Designing a minibinder against a bacterial RNA methyltransferase

A phenylalanine on a loop of the target, a bacterial RNA methyltransferase, offered a broad aromatic surface to a binder. The site also held several methionines, other aromatic rings and positively charged side chains. The starting design, an 84-residue minibinder, met it with its first helix and neighboring strands.

Target sequence: MAYDEGLSFRVEEILADTSAFIAKKMFGGIGYLFRGNMTCGVIQNALIVRLSQQDYQTALQKPNTRKFEMTGKEMRGWLLVDPDGTSDDNDLKNWINSALQFSATLPPK

Starting binder sequence: MEIEIEEIDEEDMLVQFNMMNIAKPPLPEKHRKILFEIRDILKKNFDKVIAMAGIEKKNGVELGILVEKGGRYFAIKIDIEDEQ

All structures and all shifts in binding were computed, not measured. Every change was made in the binder, on the best design so far, and the residues it is said to touch belong to the target.

The first mutant combined leucine 14 to histidine, methionine 19 to glutamine, isoleucine 55 to leucine and glutamate 62 to glutamine. Leu14 had touched the target's Met75, Met19 a hydrophobic patch including Met26, Ile43, Ile48 and Phe68, and the other two Phe27. Predicted affinity fell. Gln19 reached only Phe27 and Ile43, so a polar amide may have suited that patch poorly, although no change was isolated.

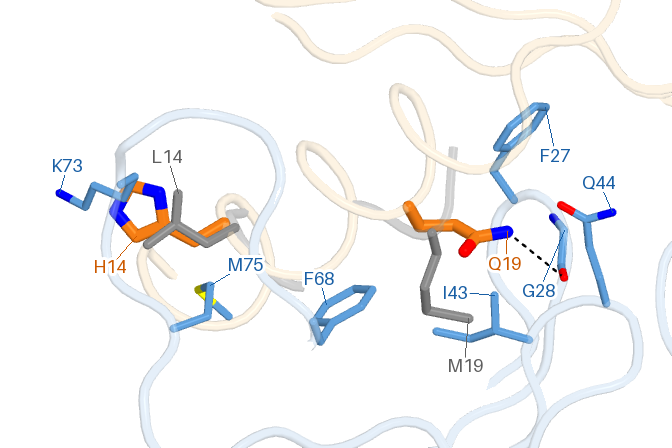
Methionine 19 to glutamine and leucine 14 to histidine near the target's Phe27, Ile43 and Met75, with old side chains gray, new ones orange and target residues blue. Dashes in these pictures mark polar contacts in a single prediction; the text follows the consensus of the predictions, so the two can differ.

Next came glutamate 6 to proline, glutamate 11 to methionine, valine 15 to threonine and glutamate 62 to phenylalanine. Glu6 had formed a salt bridge with the target's Lys24, and Glu11 with Arg50 and Lys109. Val15 had rested on Met38, Phe68 and Trp78, and Glu62 on Phe27. The model expected binding to fall sharply and could not place the binder reliably, leaving no contacts to interpret. Proline can disrupt a strand, but any of the changes could have contributed.

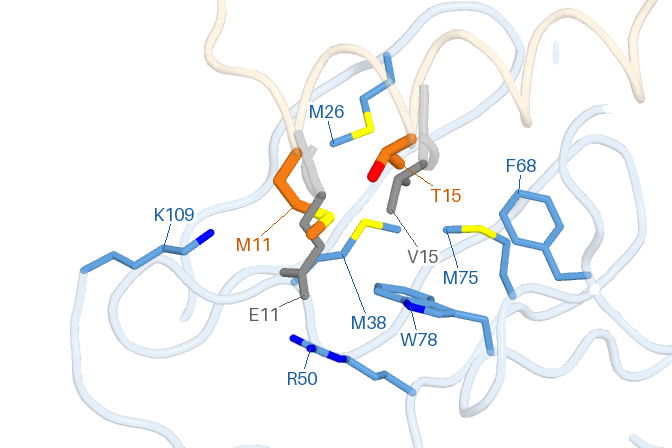
Valine 15 to threonine and glutamate 11 to methionine, with the target's Met38, Arg50, Trp78 and Lys109.

Valine 15 to isoleucine altered only the helix residue lying against the target's Met38, Phe68 and Trp78. The prediction placed it about level with the starting design, which was retained. Ile15 kept the same partners, suggesting room for an extra methylene but little benefit from it.

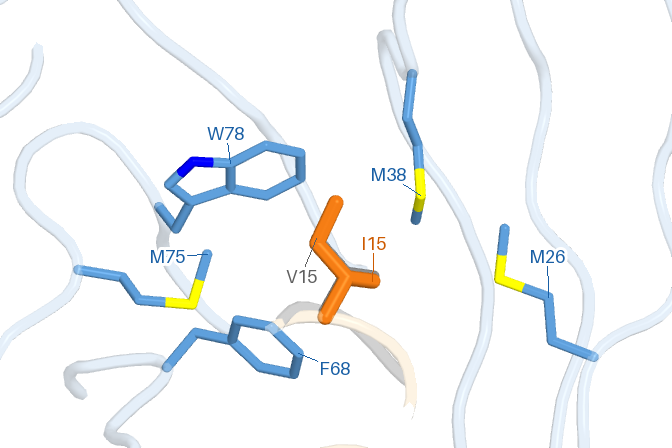
Valine 15 to isoleucine beside the target's Met38, Phe68 and Trp78.

Another mutant joined aspartate 12 to tyrosine, valine 15 to tryptophan, methionine 19 to leucine and alanine 23 to lysine. Asp12 had paired with the target's Lys109, Val15 and Met19 had covered the hydrophobic patch, and Ala23 had grazed Gly28, Ile43 and Gln44. Predicted affinity dropped steeply. Trp15 reached widely, as far as Gly41 and Ile48, yet neither it nor Leu19 touched Phe68. Tyr12 moved to Lys24 and Met26, and Lys23 found no lasting partner. The added bulk may have disturbed the seating of the helix.

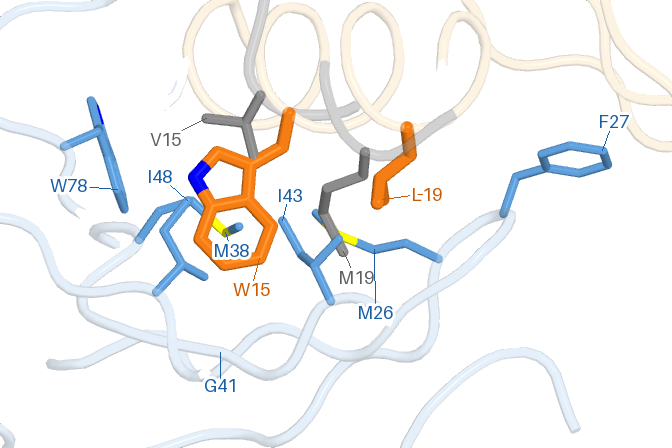
Valine 15 to tryptophan and methionine 19 to leucine among the target's Met26, Met38, Ile43 and Trp78.

Lysine 57 to leucine replaced a strand residue with no stable target contact. The model expected binding to hold, and the change was not kept. Leu57 also lacked a partner, which probably explained the indifference.

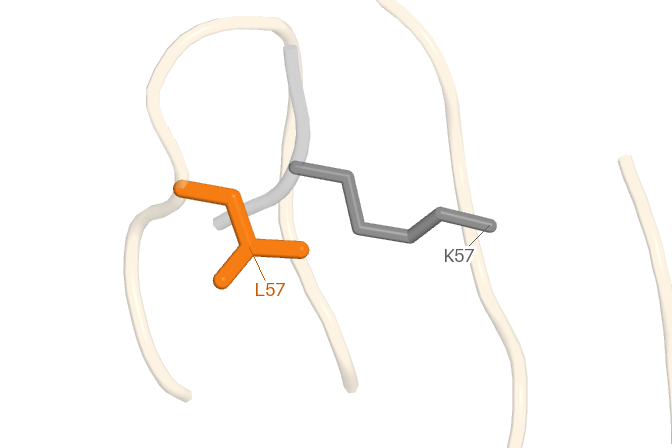
Lysine 57 to leucine, with no target residue near enough to draw.

The following mutant carried glutamate 10 to tryptophan, aspartate 12 to tyrosine, alanine 23 to asparagine and glycine 64 to phenylalanine. Apart from Asp12's salt bridge to the target's Lys109, the old residues had only brushed the target. The prediction put it far below the starting design. The binder shifted, with Tyr12 hydrogen bonding to the backbone of Lys24 and Lys25, and Phe64 meeting Met26 and Phe27. Meanwhile the binder's Asn18 lost its hydrogen bond to Met70 and its Met19 left Met26. The new contacts apparently did not repay the displacement.

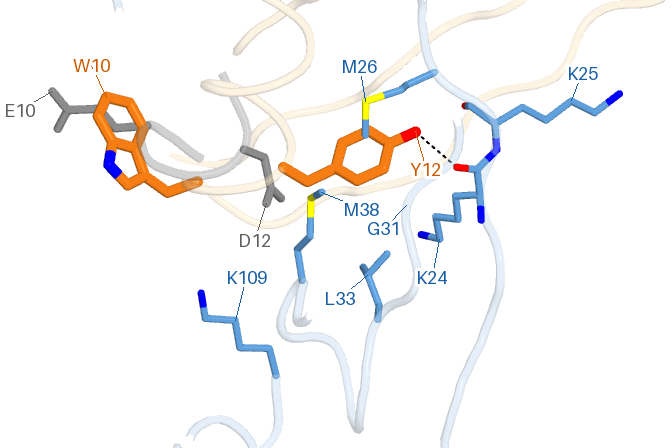
Aspartate 12 to tyrosine and glutamate 10 to tryptophan, with the target's Lys24, Lys25, Met26 and Lys109.

Asparagine 18 to tyrosine, isoleucine 22 to methionine, leucine 63 to methionine and lysine 77 to leucine came together. Asn18 had touched the target's Phe68, Glu69 and Met70, and Ile22 had touched Ile43, Gln44, Phe68 and Met70. Leu63 had skimmed Phe27, and Lys77 had no steady partner. Predicted affinity rose, making this the best design so far. Tyr18 extended to Met75 and hydrogen bonded to the Lys73 backbone, Met22 kept only Phe68, and Met63 stayed marginal. Leu77 settled against Lys25, Met26 and Phe27, where an uncharged, oily side chain plausibly fitted better than one lysine approaching another.

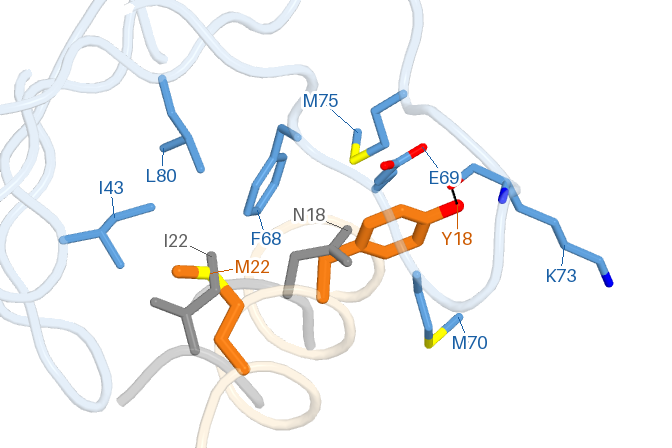
Asparagine 18 to tyrosine and isoleucine 22 to methionine near the target's Phe68, Met70, Lys73 and Met75.

Tyrosine 18 to asparagine then removed the ring lying along the target's Phe68, Glu69, Met70 and Met75. The model expected binding to stay about the same, so Tyr18 remained. Asn18 lost Met75 and Lys73 but hydrogen bonded to the Phe68 backbone. The earlier gain therefore probably came mainly from the other changes.

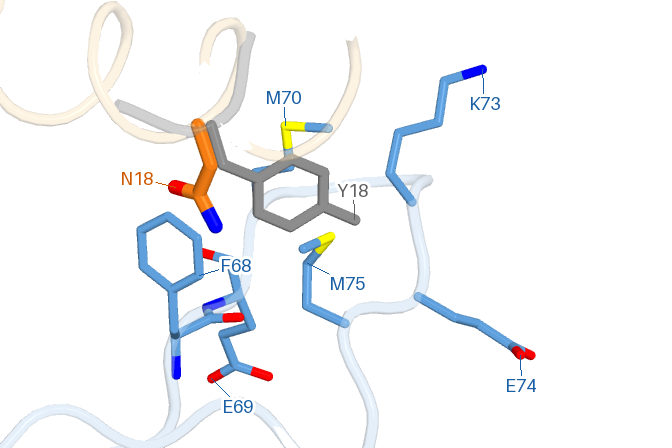
Tyrosine 18 to asparagine beside the target's Phe68, Glu69 and Met70.

Glutamate 62 to glutamine, now alone, altered a residue that lay on the target's Phe27 and hydrogen bonded to the Gly28 backbone. The prediction ranked it above the best design so far, and it was carried forward. Gln62 kept both contacts and added Ala2, while the binder's Glu4 gained a salt bridge to Lys25. A neutral amide is likely easier than a carboxylate to bury beside an aromatic ring. The same change had been in the first mutant, a reminder that a group's result says little about each member.

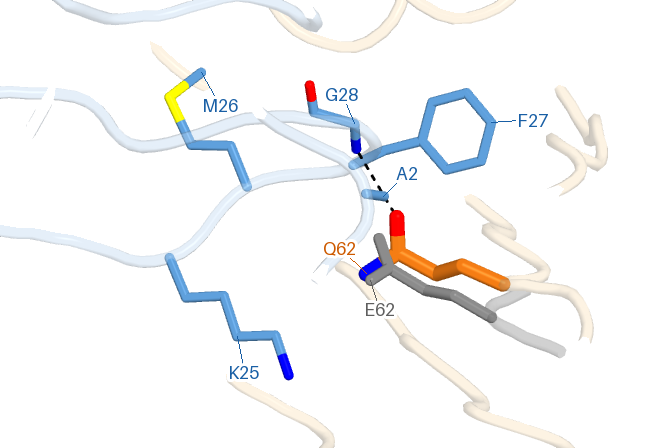
Glutamate 62 to glutamine near the target's Ala2, Phe27 and Gly28.

The next mutant combined glutamate 11 to aspartate, glutamine 16 to glutamate, methionine 22 to leucine and alanine 53 to valine. Glu11 had engaged the target's Arg50, Lys109 and Trp78, Gln16 Met26 and the Phe27 backbone, Met22 Phe68, and Ala53 Phe27. Predicted affinity fell a long way. The shorter Asp11 only grazed Lys109, while the other three kept their partners. The binder's unchanged Val15 lost Met26, Met38 and Phe68, suggesting that the helix had loosened.

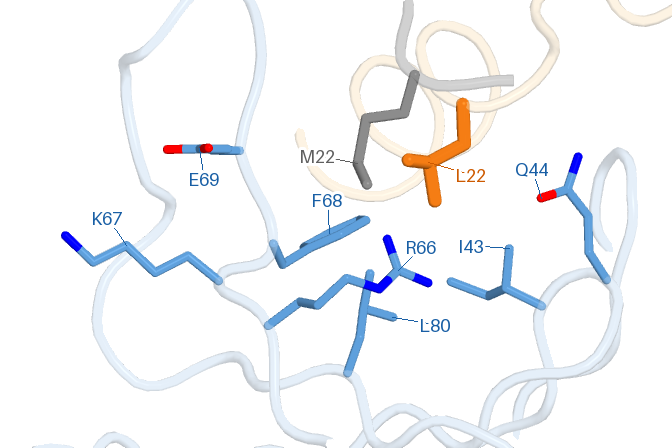
Methionine 22 to leucine, with the target's Ile43, Phe68 and Leu80.

Valine 15 to isoleucine was tried again, with Val15 now touching the target's Met26, Met38, Phe68, Met75 and Trp78. The model expected binding to hold, and valine stayed. Ile15 matched those contacts, so either branched hydrophobic residue seemed to serve.

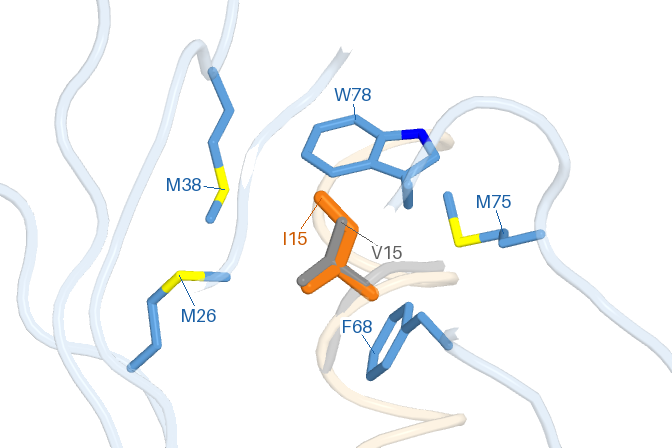
Valine 15 to isoleucine among the target's Met26, Met38, Phe68, Met75 and Trp78.

Glutamate 11 to leucine replaced the acid that paired with the target's Arg50 and Lys109 and leaned on Trp78. The prediction placed it far below the best design so far. Leu11 lay against Arg50 and Trp78 without salt bridges, and the binder's Met19 and Met22 both left Phe68. Leucine's shape may have pushed the helix out of position.

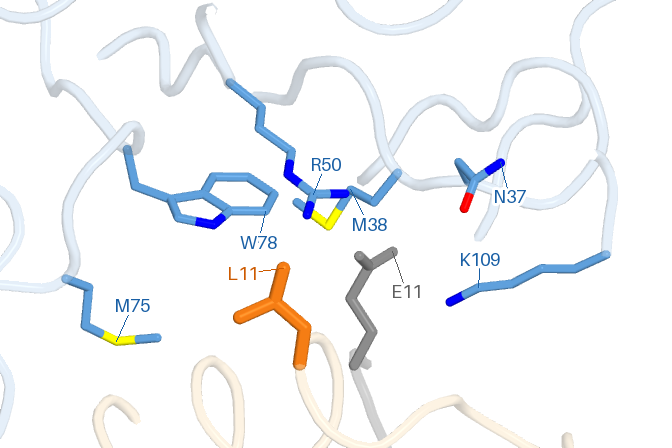
Glutamate 11 to leucine beside the target's Arg50, Trp78 and Lys109.

Leucine 14 to glutamate altered a residue that by then only brushed the target's Met75. Predicted affinity stayed about where it was, and leucine was retained. Glu14 rested on Met75, presumably at an edge exposed enough to tolerate a charge.

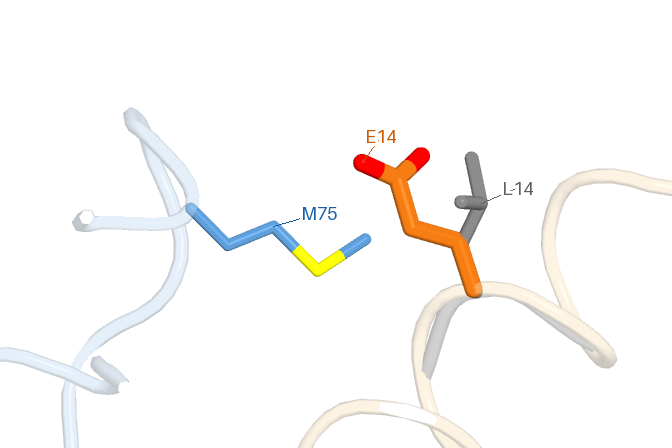
Leucine 14 to glutamate next to the target's Met75.

Isoleucine 55 to tryptophan enlarged a strand residue touching the target's Phe27 and Gln44. The model expected binding to fall steeply. Trp55 met Ala2, Phe27 and Gly28, but elsewhere the binder lost contacts with Lys25, Trp78 and Met26. The large ring probably shifted the binder at the expense of its wider fit.

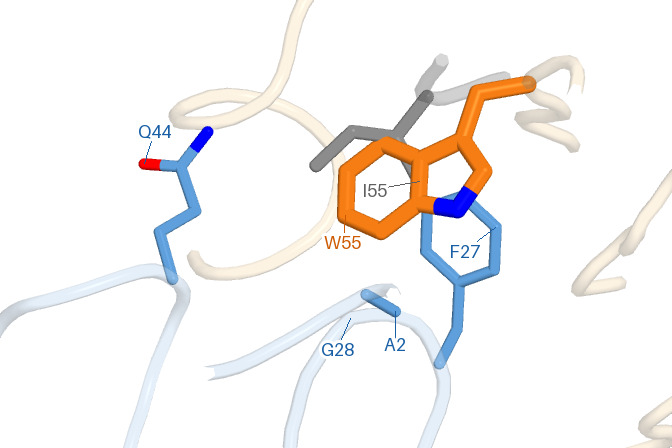
Isoleucine 55 to tryptophan near the target's Ala2, Phe27, Gly28 and Gln44.

Glutamate 11 to valine revisited the partner of the target's Arg50, Lys109 and Trp78. The prediction put it roughly level with the best design so far, and glutamate stayed. Val11 touched only Trp78, so the salt bridges appeared dispensable. Lost charge alone thus could not explain leucine's result, and compact valine perhaps fitted where leucine crowded.

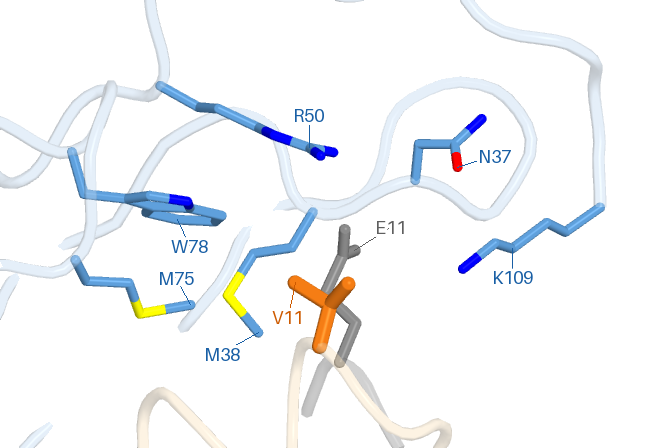
Glutamate 11 to valine, with the target's Arg50, Trp78 and Lys109.

Glutamate 4 to serine, glutamine 16 to methionine, glycine 54 to methionine and lysine 57 to phenylalanine followed. Glu4 had paired with the target's Lys25, Gln16 had held Met26 and the Phe27 backbone, Gly54 had grazed Phe27, and Lys57 now touched Met1 and Ala2. Predicted affinity fell. Ser4 lost its partner, Met16 lay on Phe27 without the hydrogen bond, Met54 remained marginal and Phe57 kept only Met1. The missing polar contacts were a plausible cause.

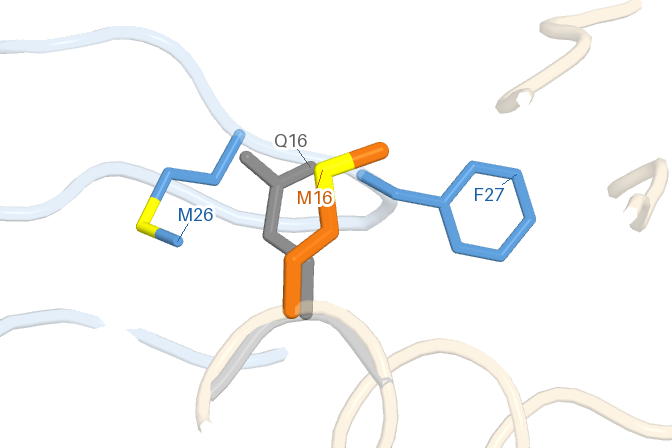
Glutamine 16 to methionine beside the target's Met26 and Phe27.

Another mutant carried valine 15 to threonine, methionine 22 to isoleucine, methionine 63 to phenylalanine and leucine 77 to lysine. Val15 had sat in the hydrophobic patch, Met22 on the target's Phe68, Met63 just at Phe27, and Leu77 across Lys25, Met26 and Phe27. The model expected a large fall in binding. Thr15 kept only Met38 and Trp78, and Lys77 merely grazed Lys25, while Ile22 added Ile43 and Phe63 stayed marginal. Making both hydrophobic positions polar probably cost packing, though their shares could not be separated.

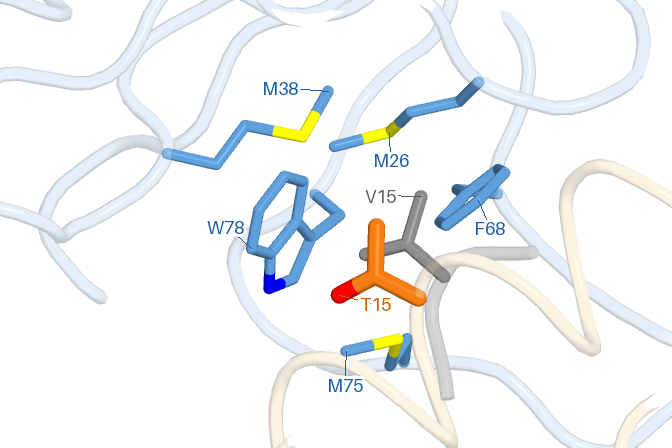
Valine 15 to threonine, with the target's Met26, Met38, Phe68 and Trp78.

Glutamate 4 to asparagine, glutamine 16 to leucine, alanine 23 to glycine and alanine 53 to glycine were made together. Glu4 had paired with the target's Lys25, Gln16 had engaged Met26 and Phe27, and both alanines had touched Phe27. The prediction ranked this far below the best design so far and gave no trustworthy arrangement of the complex. Lost polar contacts or the flexibility of glycine might have been responsible.

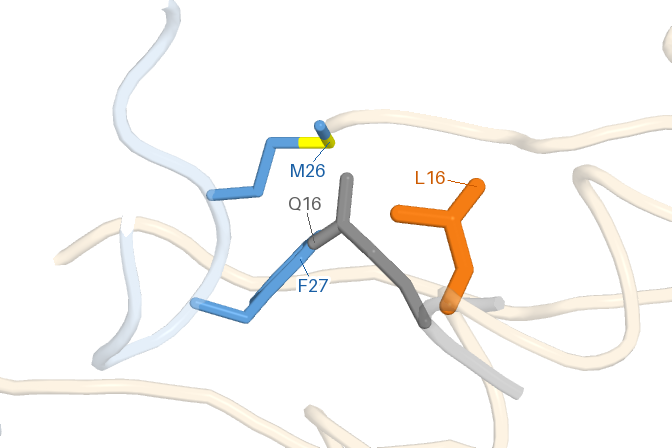
Glutamine 16 to leucine near the target's Met26 and Phe27.

The best design overall carried asparagine 18 to tyrosine, isoleucine 22 to methionine, glutamate 62 to glutamine, leucine 63 to methionine and lysine 77 to leucine. It was predicted to bind far better than the start, with a confidently modelled interface.

Final binder sequence: MEIEIEEIDEEDMLVQFYMMNMAKPPLPEKHRKILFEIRDILKKNFDKVIAMAGIEKKNGVQMGILVEKGGRYFAILIDIEDEQ

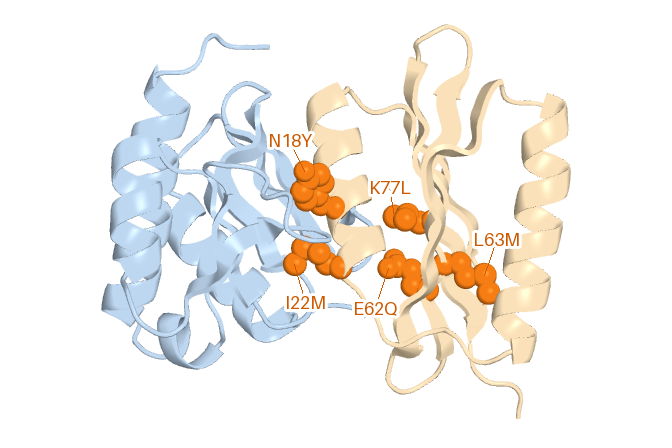
The final complex, with the target pale blue, the binder pale orange and side chains that differ from the start as orange spheres.

The predictions favored a binder that covered two hydrophobic areas. On the helix, position 15 suited valine or isoleucine against the target's Met38, Phe68 and Trp78, with the binder's Met19 and Met22 continuing that surface. Around the target's Phe27, they favored neutral glutamine at 62, isoleucine over tryptophan at 55 and, less certainly, leucine at 77. The binder's Glu4 and Gln16 supplied polar contacts to the target's Lys25 and Phe27 backbone, though neither was tested alone.

Binder position 11 accepted glutamate or valine but not leucine, while 14 and 18 tolerated the alternatives tried singly. Mutants with polar residues at 15 or 19, or large rings at 12 or 15, fared poorly, always alongside other changes. Above all, the predictions argued against bulk that gained local contacts while unseating the rest of the binder.